Designing a nanobody against ribosomal protein uS10

The target is the bacterial small ribosomal subunit protein uS10.

Target sequence: MSPKKDVEKNKIRLKIKSYDHRLIDTSTKQIIDTAQRNGAEVVGPIPLPTEIRRYTVNRSTFVHKDSRDQFEMRVHKRLVEILNPDQKIVESLSNLNLPSGVEVEIKLI

Starting nanobody, numbered sequentially along its chain: QVQLVESGGGLVQAGGSLRLSCAASGSTFGIVIMGWYRQAPGKQRELVAAIDTDDITIYGDFVKGRFTISRGNAKNTVYLQMNSLSVEDTAVYYCAALVRLLPNQFAPYWGQGTQVTVSS

Here is the predicted structure of the unmutated complex.
């Protein structure tokens, strides 16, 4: 791989998480559209494995072992990489009004 | 909430070196990326270097190995070592931080800028 590829690896990686697959798809699209509108090259979205969180709650009206409630929450995840980000892209992404059910993690690559 | 204070700018001869410092104060554990931008007269502000909380770094194409961003012993301080400076590096250099305010909300913060002037 040539040295030029290493210089062209200026990118931000965004990991987007949500319990709601429609929220994550909408929010991921907003991020991608915002980046593209500001001239950035975008890789993704790449769906990541869904995280399953399980919770057990004992109901006070039922004292049988087999009557315990178990709840599953599915955390959907998407990966987006923005290549060669500049100041305008970072500010535009910061101004996005993402719903509270969405979490975004930002790292450099 | 986050204040950034730059230091180290000044006048330097072409081929020389200069080290910029930026100290962050306030609600600093929300900082996810710190870095440096520069703006020359009549040009748009452009990325010089950035570093994330895992010490992964990126550089603008024009840097070509001449500059190095690093983090000080205190995680809230970053340095920009600038070597082999040329007149084209003359600009106001701004420290910047990207801060996570909420799981779904980020904000950029900027310092006041420090002038770097490279004379021939």
């Amino acid at each position: 791989m040539s040295p030029k590829k290493d210089v062209e690896k200026n990118k931000i990686r965004l990991k987007i998480k949500s319990y709601d697959h429609r929220l994550i798809d909408t929010s991921t699209k907003q991020i991608i559209d915002t980046a593209q509108r500001n001239g950035a090259e975008v890789v993704g979205p790449i769906p990541l494995p869904t995280e399953i969180r399980r919770y057990t709650v004992n109901r006070s009206t039922f004292v049988h072992k087999d009557s315990r409630d178990q709840f599953e929450m599915r955390v959907h995840k998407r990966l987006v990489e923005i290549l060669n980000p500049d100041q305008k892209i970072v500010e535009s992404l910061s101004n996005l009004n993402l719903p509270s059910g969405v979490e975004v993690e930002i790292k450099l690559i | 909430q986050v204040q950034l204070v730059e230091s180290g700018g000044g006048l330097v001869q072409a081929g020389g070196s200069l080290r910029l410092s930026c100290a962050a104060s306030g609600s600093t554990f929300g900082i996810v990326i710190m870095g440096w931008y520069r703006q020359a007269p009549g040009k748009q502000r452009e990325l010089v270097a950035a570093i994330d909380t895992d010490d992964i770094t990126i550089y603008g194409d024009f840097v070509k190995g001449r500059f190095t961003i690093s983090r000080g012993n205190a995680k809230n301080t970053v340095y920009l070592q600038m070597n082999s400076l040329s007149v084209e590096d003359t600009a106001v250099y701004y420290c910047a931080a990207l801060v996570r305010l909420l799981p779904n909300q980020f904000a950029p913060y900027w310092g006041q800028g420090t002038q770097v002037t490279v004379s021939s």

All structures and outcomes here are computed predictions, not measurements, and real binding may differ.

Trial 1. What happens when the binder takes R100Y and P103A?

Result: Predicted binding is far weaker. Binder Arg100 forms a salt bridge with target Glu103, and both it and binder Pro103 hydrogen-bond to the backbone of target Val104. The variant cannot be placed reliably. Losing arginine's charge or proline's rigidity could be responsible.

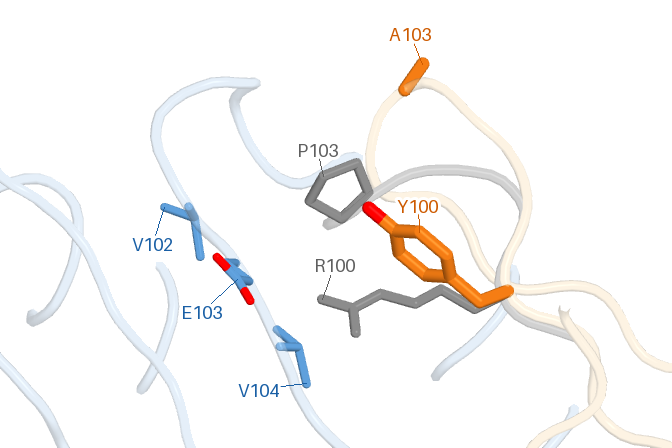
R100Y and P103A overlaid on the earlier pose near target Glu103 and Val104, with old side chains gray, new ones orange and target residues blue. In every panel, a dashed line is a polar contact in that particular model; the text goes by what most predictions agree on, which may be fewer bonds.

Trial 2. What does R100K do?

Result: The change is predicted to be tolerated, with binding about the same. Lysine keeps the salt bridge to target Glu103 and the hydrogen bond to Val104, suggesting that either long, positive side chain serves. The starting design is retained.

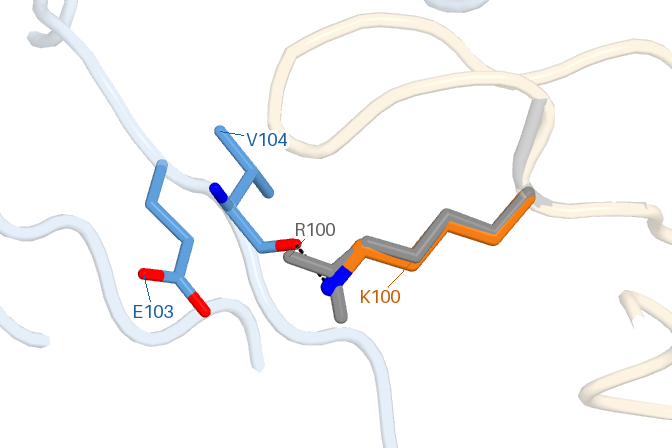
R100K beside target Glu103 and Val104.

Trial 3. How do I58L and F106E fare?

Result: Predicted binding is greatly reduced. Binder Ile58 rests against target Asn10 and Leu108, and binder Phe106 against target Val104 and Ile106. Putting a charge on that hydrophobic patch is plausibly costly, but the variant's position is uncertain and I58L may contribute.

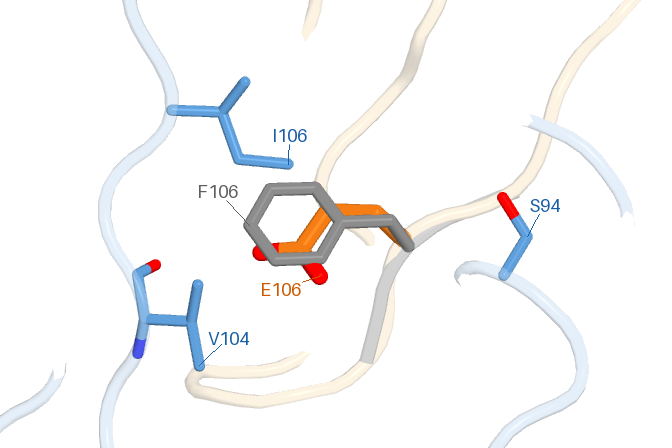
F106E overlaid on the earlier pose near target Val104 and Ile106.

Trial 4. What follows from T53V with L98S?

Result: The pair is predicted to be very damaging. Valine cannot make binder Thr53's hydrogen bond to target Lys107. Binder Leu98 only grazes target Val90, Ser94 and Ile106, but might support its own loop, CDR3. No dependable complex emerges to clarify the cause.

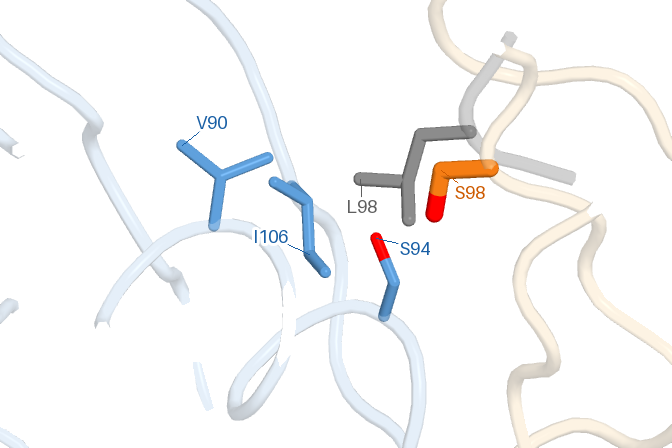
L98S near target Val90, Ser94 and Ile106.

Trial 5. What about I33K and N104T?

Result: Predicted binding is much weaker. Binder Ile33 contacts target Leu108, while binder Asn104 hydrogen-bonds to the backbone of target Leu98 and Pro99. The new contacts are uncertain, but lysine may suit a nonpolar neighbor poorly, and threonine may lack asparagine's reach.

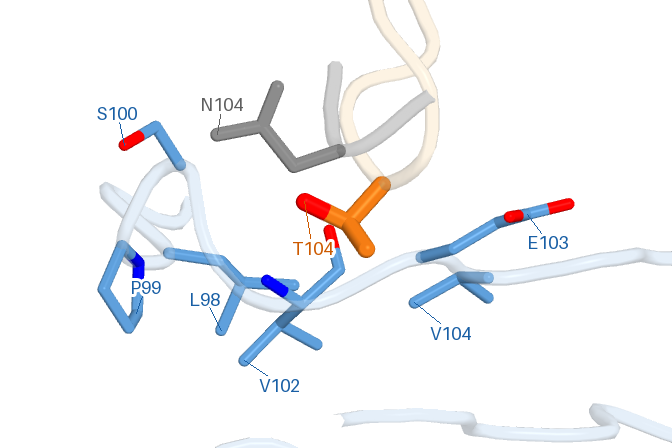
N104T overlaid on the earlier pose near target Leu98 and Pro99.

Trial 6. What is the effect of I33F and I56S?

Result: Predicted binding is improved, and both changes carry forward. In CDR1, Phe33 reaches target Ile12 and Ile106 as well as Leu108, and neighboring binder Val32 gains contact with Ile106. In CDR2, the smaller Ser56 keeps target Leu108 but loses Ile109. Broader hydrophobic packing may outweigh the loss of binder Thr53's hydrogen bond and Arg100's salt bridge, though neither change is tested alone.

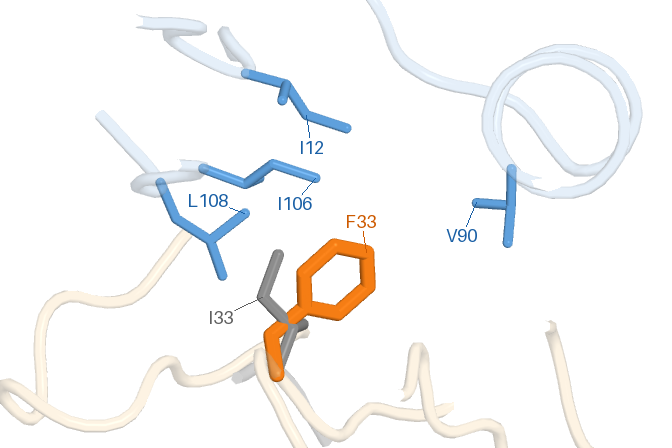
I33F among target Ile12, Val90, Ile106 and Leu108.

Trial 7. How does I58N affect this design?

Result: Predicted binding is sharply reduced. The isoleucine lying against target Asn10 and Leu108 gives way to a polar side chain, and the binder has no convincing placement. In this sequence, asparagine apparently fails to make up for the hydrophobic contact.

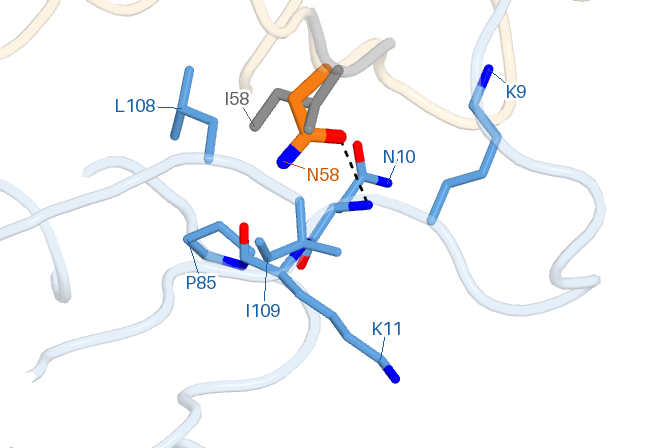
I58N near target Asn10, Lys11 and Leu108.

Trial 8. What comes of P108L?

Result: The change is predicted to be advantageous and joins the best design so far. In CDR3, binder Pro108 touches target Ser94, whereas leucine reaches Val90 and Glu91 on the same helix. The longer nonpolar side chain probably covers that surface better. Binder Thr53 also regains its hydrogen bond to target Lys107.

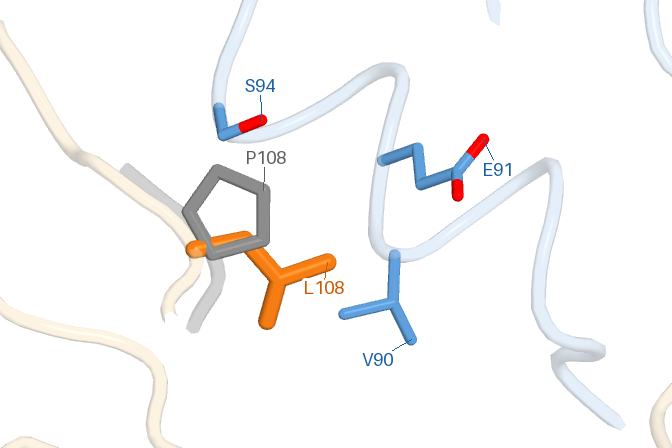
P108L beside target Val90, Glu91 and Ser94.

Trial 9. What do I51Y and I58Q do together?

Result: Predicted binding is far weaker. Binder Ile51 only brushes target Leu108, so a bulky tyrosine might disturb the nanobody itself, while glutamine replaces a hydrophobic partner of target Asn10 and Leu108. Without a reliable complex, both explanations are tentative.

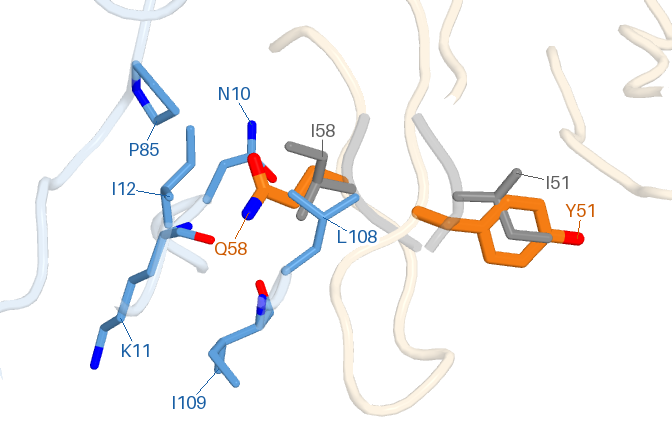
I51Y and I58Q overlaid on the earlier pose near target Asn10 and Leu108.

Trial 10. How does I58N fare alongside Y59S?

Result: Predicted binding is stronger, and both changes are kept. Binder Asn58 retains isoleucine's contacts with target Asn10 and Leu108 and adds a hydrogen bond to the Lys11 backbone. Binder Ser59 preserves tyrosine's backbone bond to target Asn10, while binder Thr53 loses its bond to Lys107. The contrast with trial 7 suggests that Asn58 depends on context: Ser59, the binder's new Leu108, or both.

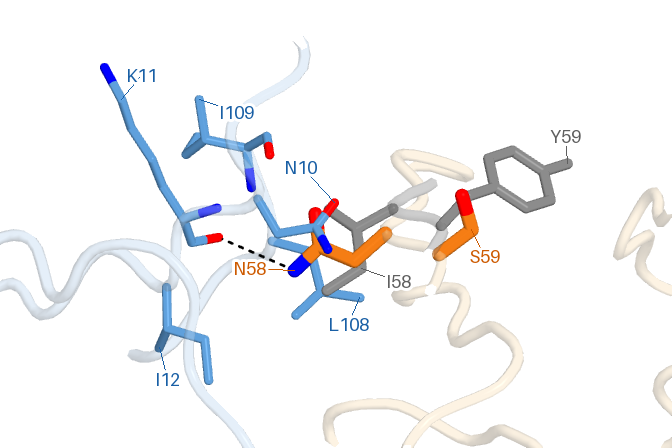
I58N and Y59S beside target Asn10, Lys11 and Leu108.

Trial 11. What happens with S56I and L108P?

Result: These reversions are predicted to be very damaging. Binder Ile56 touches target Leu108, as serine does. Binder Pro108 contacts target Glu91 and Ser94 but gives up Val90, which binder Phe33 also loses. New framework contacts with target Pro85, Asp86 and Asn10 do not compensate, suggesting that covering Val90 matters.

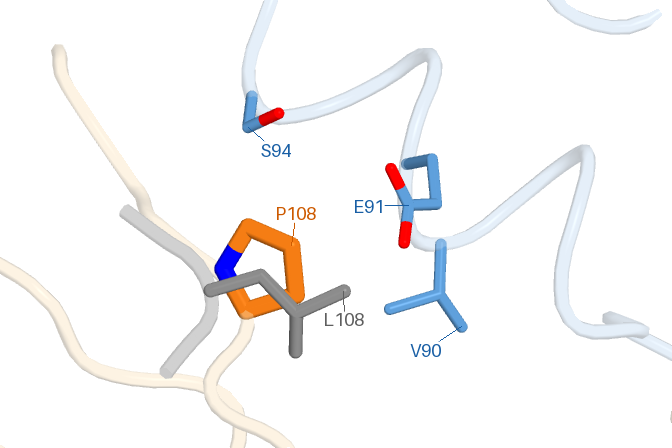
L108P beside target Val90, Glu91 and Ser94.

Trial 12. What about V32A with S59Y?

Result: Predicted binding is greatly reduced. Alanine shortens binder Val32, which leans on target Ile106. Binder residue 59 bonds to target Asn10 through its backbone, so that contact does not explain a side-chain preference. As in trial 7, a variant pairing Asn58 with Tyr59 cannot be placed confidently, although V32A may share the blame.

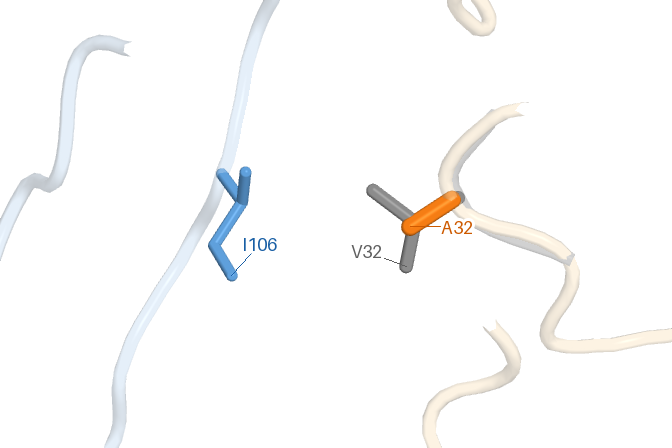
V32A overlaid on the earlier pose near target Ile106.

Trial 13. What follows from S56I and N58I?

Result: Predicted binding is weaker. Binder Ile56 adds contact with target Ile109, while binder Ile58 still meets target Asn10 and Leu108 but cannot hydrogen-bond to Lys11. That bond may be worth more here than the added packing.

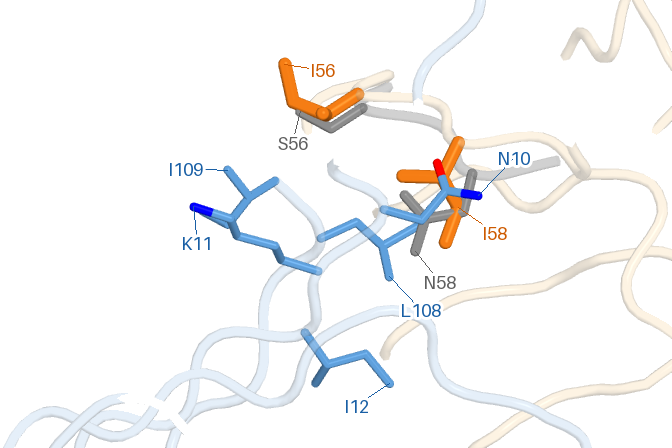
S56I and N58I near target Lys11, Leu108 and Ile109.

Trial 14. How do F33I and N58I fare?

Result: The pair is predicted to be damaging. Binder Phe33 by now spans target Val90 and Leu108, and isoleucine reaches only Leu108. The bond to target Lys11 disappears, as does binder Val32's contact with target Ile106. Either change could account for the decline.

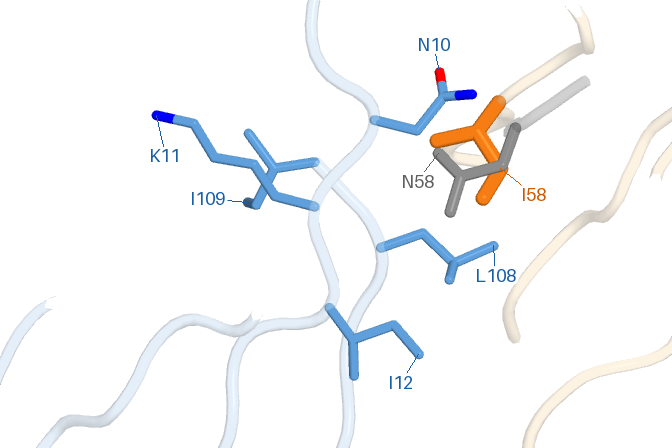
N58I near target Asn10, Lys11 and Leu108.

Trial 15. What is the effect of P103W and N104F?

Result: Predicted binding is much weaker. Binder Pro103 sits against target Glu103 and pairs backbone to backbone with Val104. Phenylalanine cannot reproduce binder Asn104's side-chain bonds to target Leu98 and Pro99. Two large rings may also crowd this loop, though the variant's placement is unresolved.

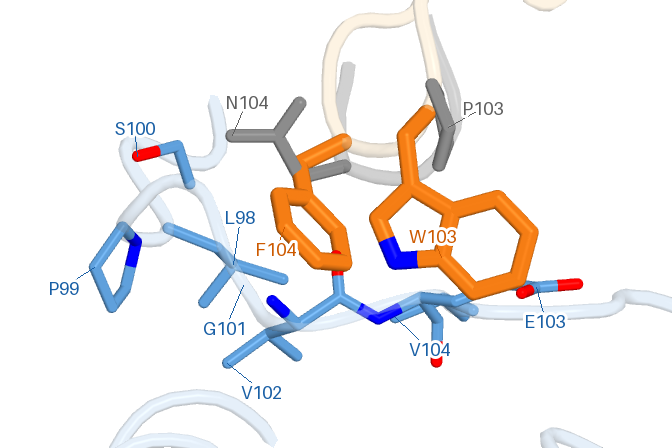
P103W and N104F overlaid on the earlier pose near target Leu98, Pro99, Glu103 and Val104.

Trial 16. What comes of D52L and L108N?

Result: Predicted binding is severely reduced. Leucine cannot supply binder Asp52's hydrogen bond to the backbone of target Leu108, and asparagine at binder position 108 would put a polar group by target Val90. Either could explain why no trustworthy complex is found.

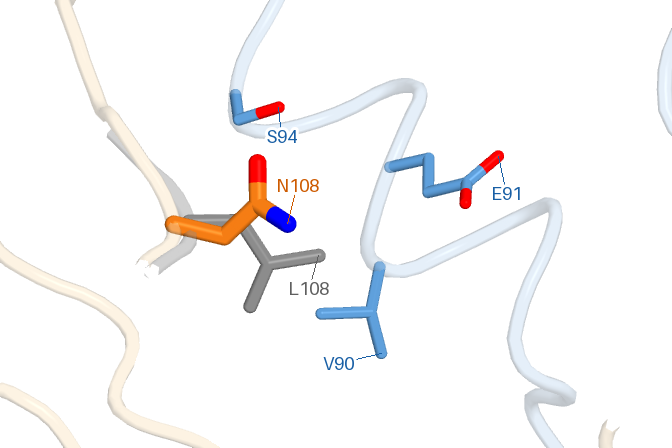
L108N overlaid on the earlier pose near target Val90, Glu91 and Ser94.

The best design overall comes from trial 10 and carries I33F, I56S, I58N, Y59S and P108L. Its modelled interface is confident, and its predicted binding is far stronger than the starting nanobody's.

Final sequence: QVQLVESGGGLVQAGGSLRLSCAASGSTFGIVFMGWYRQAPGKQRELVAAIDTDDSTNSGDFVKGRFTISRGNAKNTVYLQMNSLSVEDTAVYYCAALVRLLPNQFALYWGQGTQVTVSS

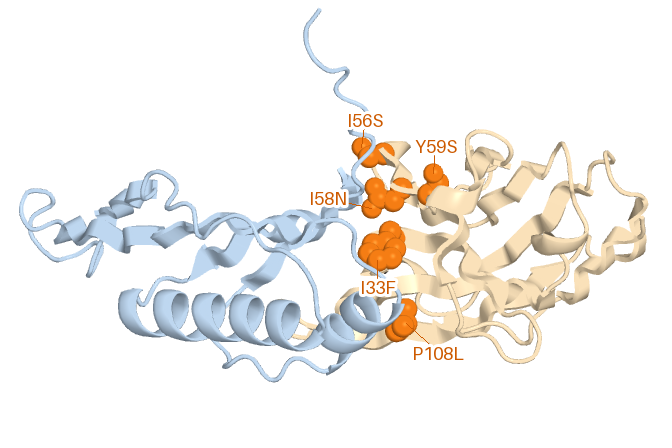
The whole final complex, with the target pale blue, the binder pale orange and side chains that differ from the start as orange spheres.

The predictions favor hydrophobic cover of the target's helix and adjacent strand: binder Phe33 on target Val90 and Leu108, binder Leu108 on target Val90 and Glu91, and binder Val32 and Phe106 around target Ile106. Framework Tyr37 and Trp110 contact target Gln87, but are untested.

Around this packing, they favor polar groups that reach the target's backbone, from binder Asp52, Asn104 and Asn58, the last accompanied by serines at 56 and 59. Binder position 100 accepts arginine or lysine opposite target Glu103, with binder Pro103 pairing along the strand. Binder Asp54, also untested, forms a salt bridge with target Lys107.

The predictions disfavor variants with charge at binder positions 33 or 106, aromatic rings at 100, 103 or 104, or Asn58 beside Tyr59. Most of this evidence comes from paired changes, so it applies more firmly to combinations than to single residues.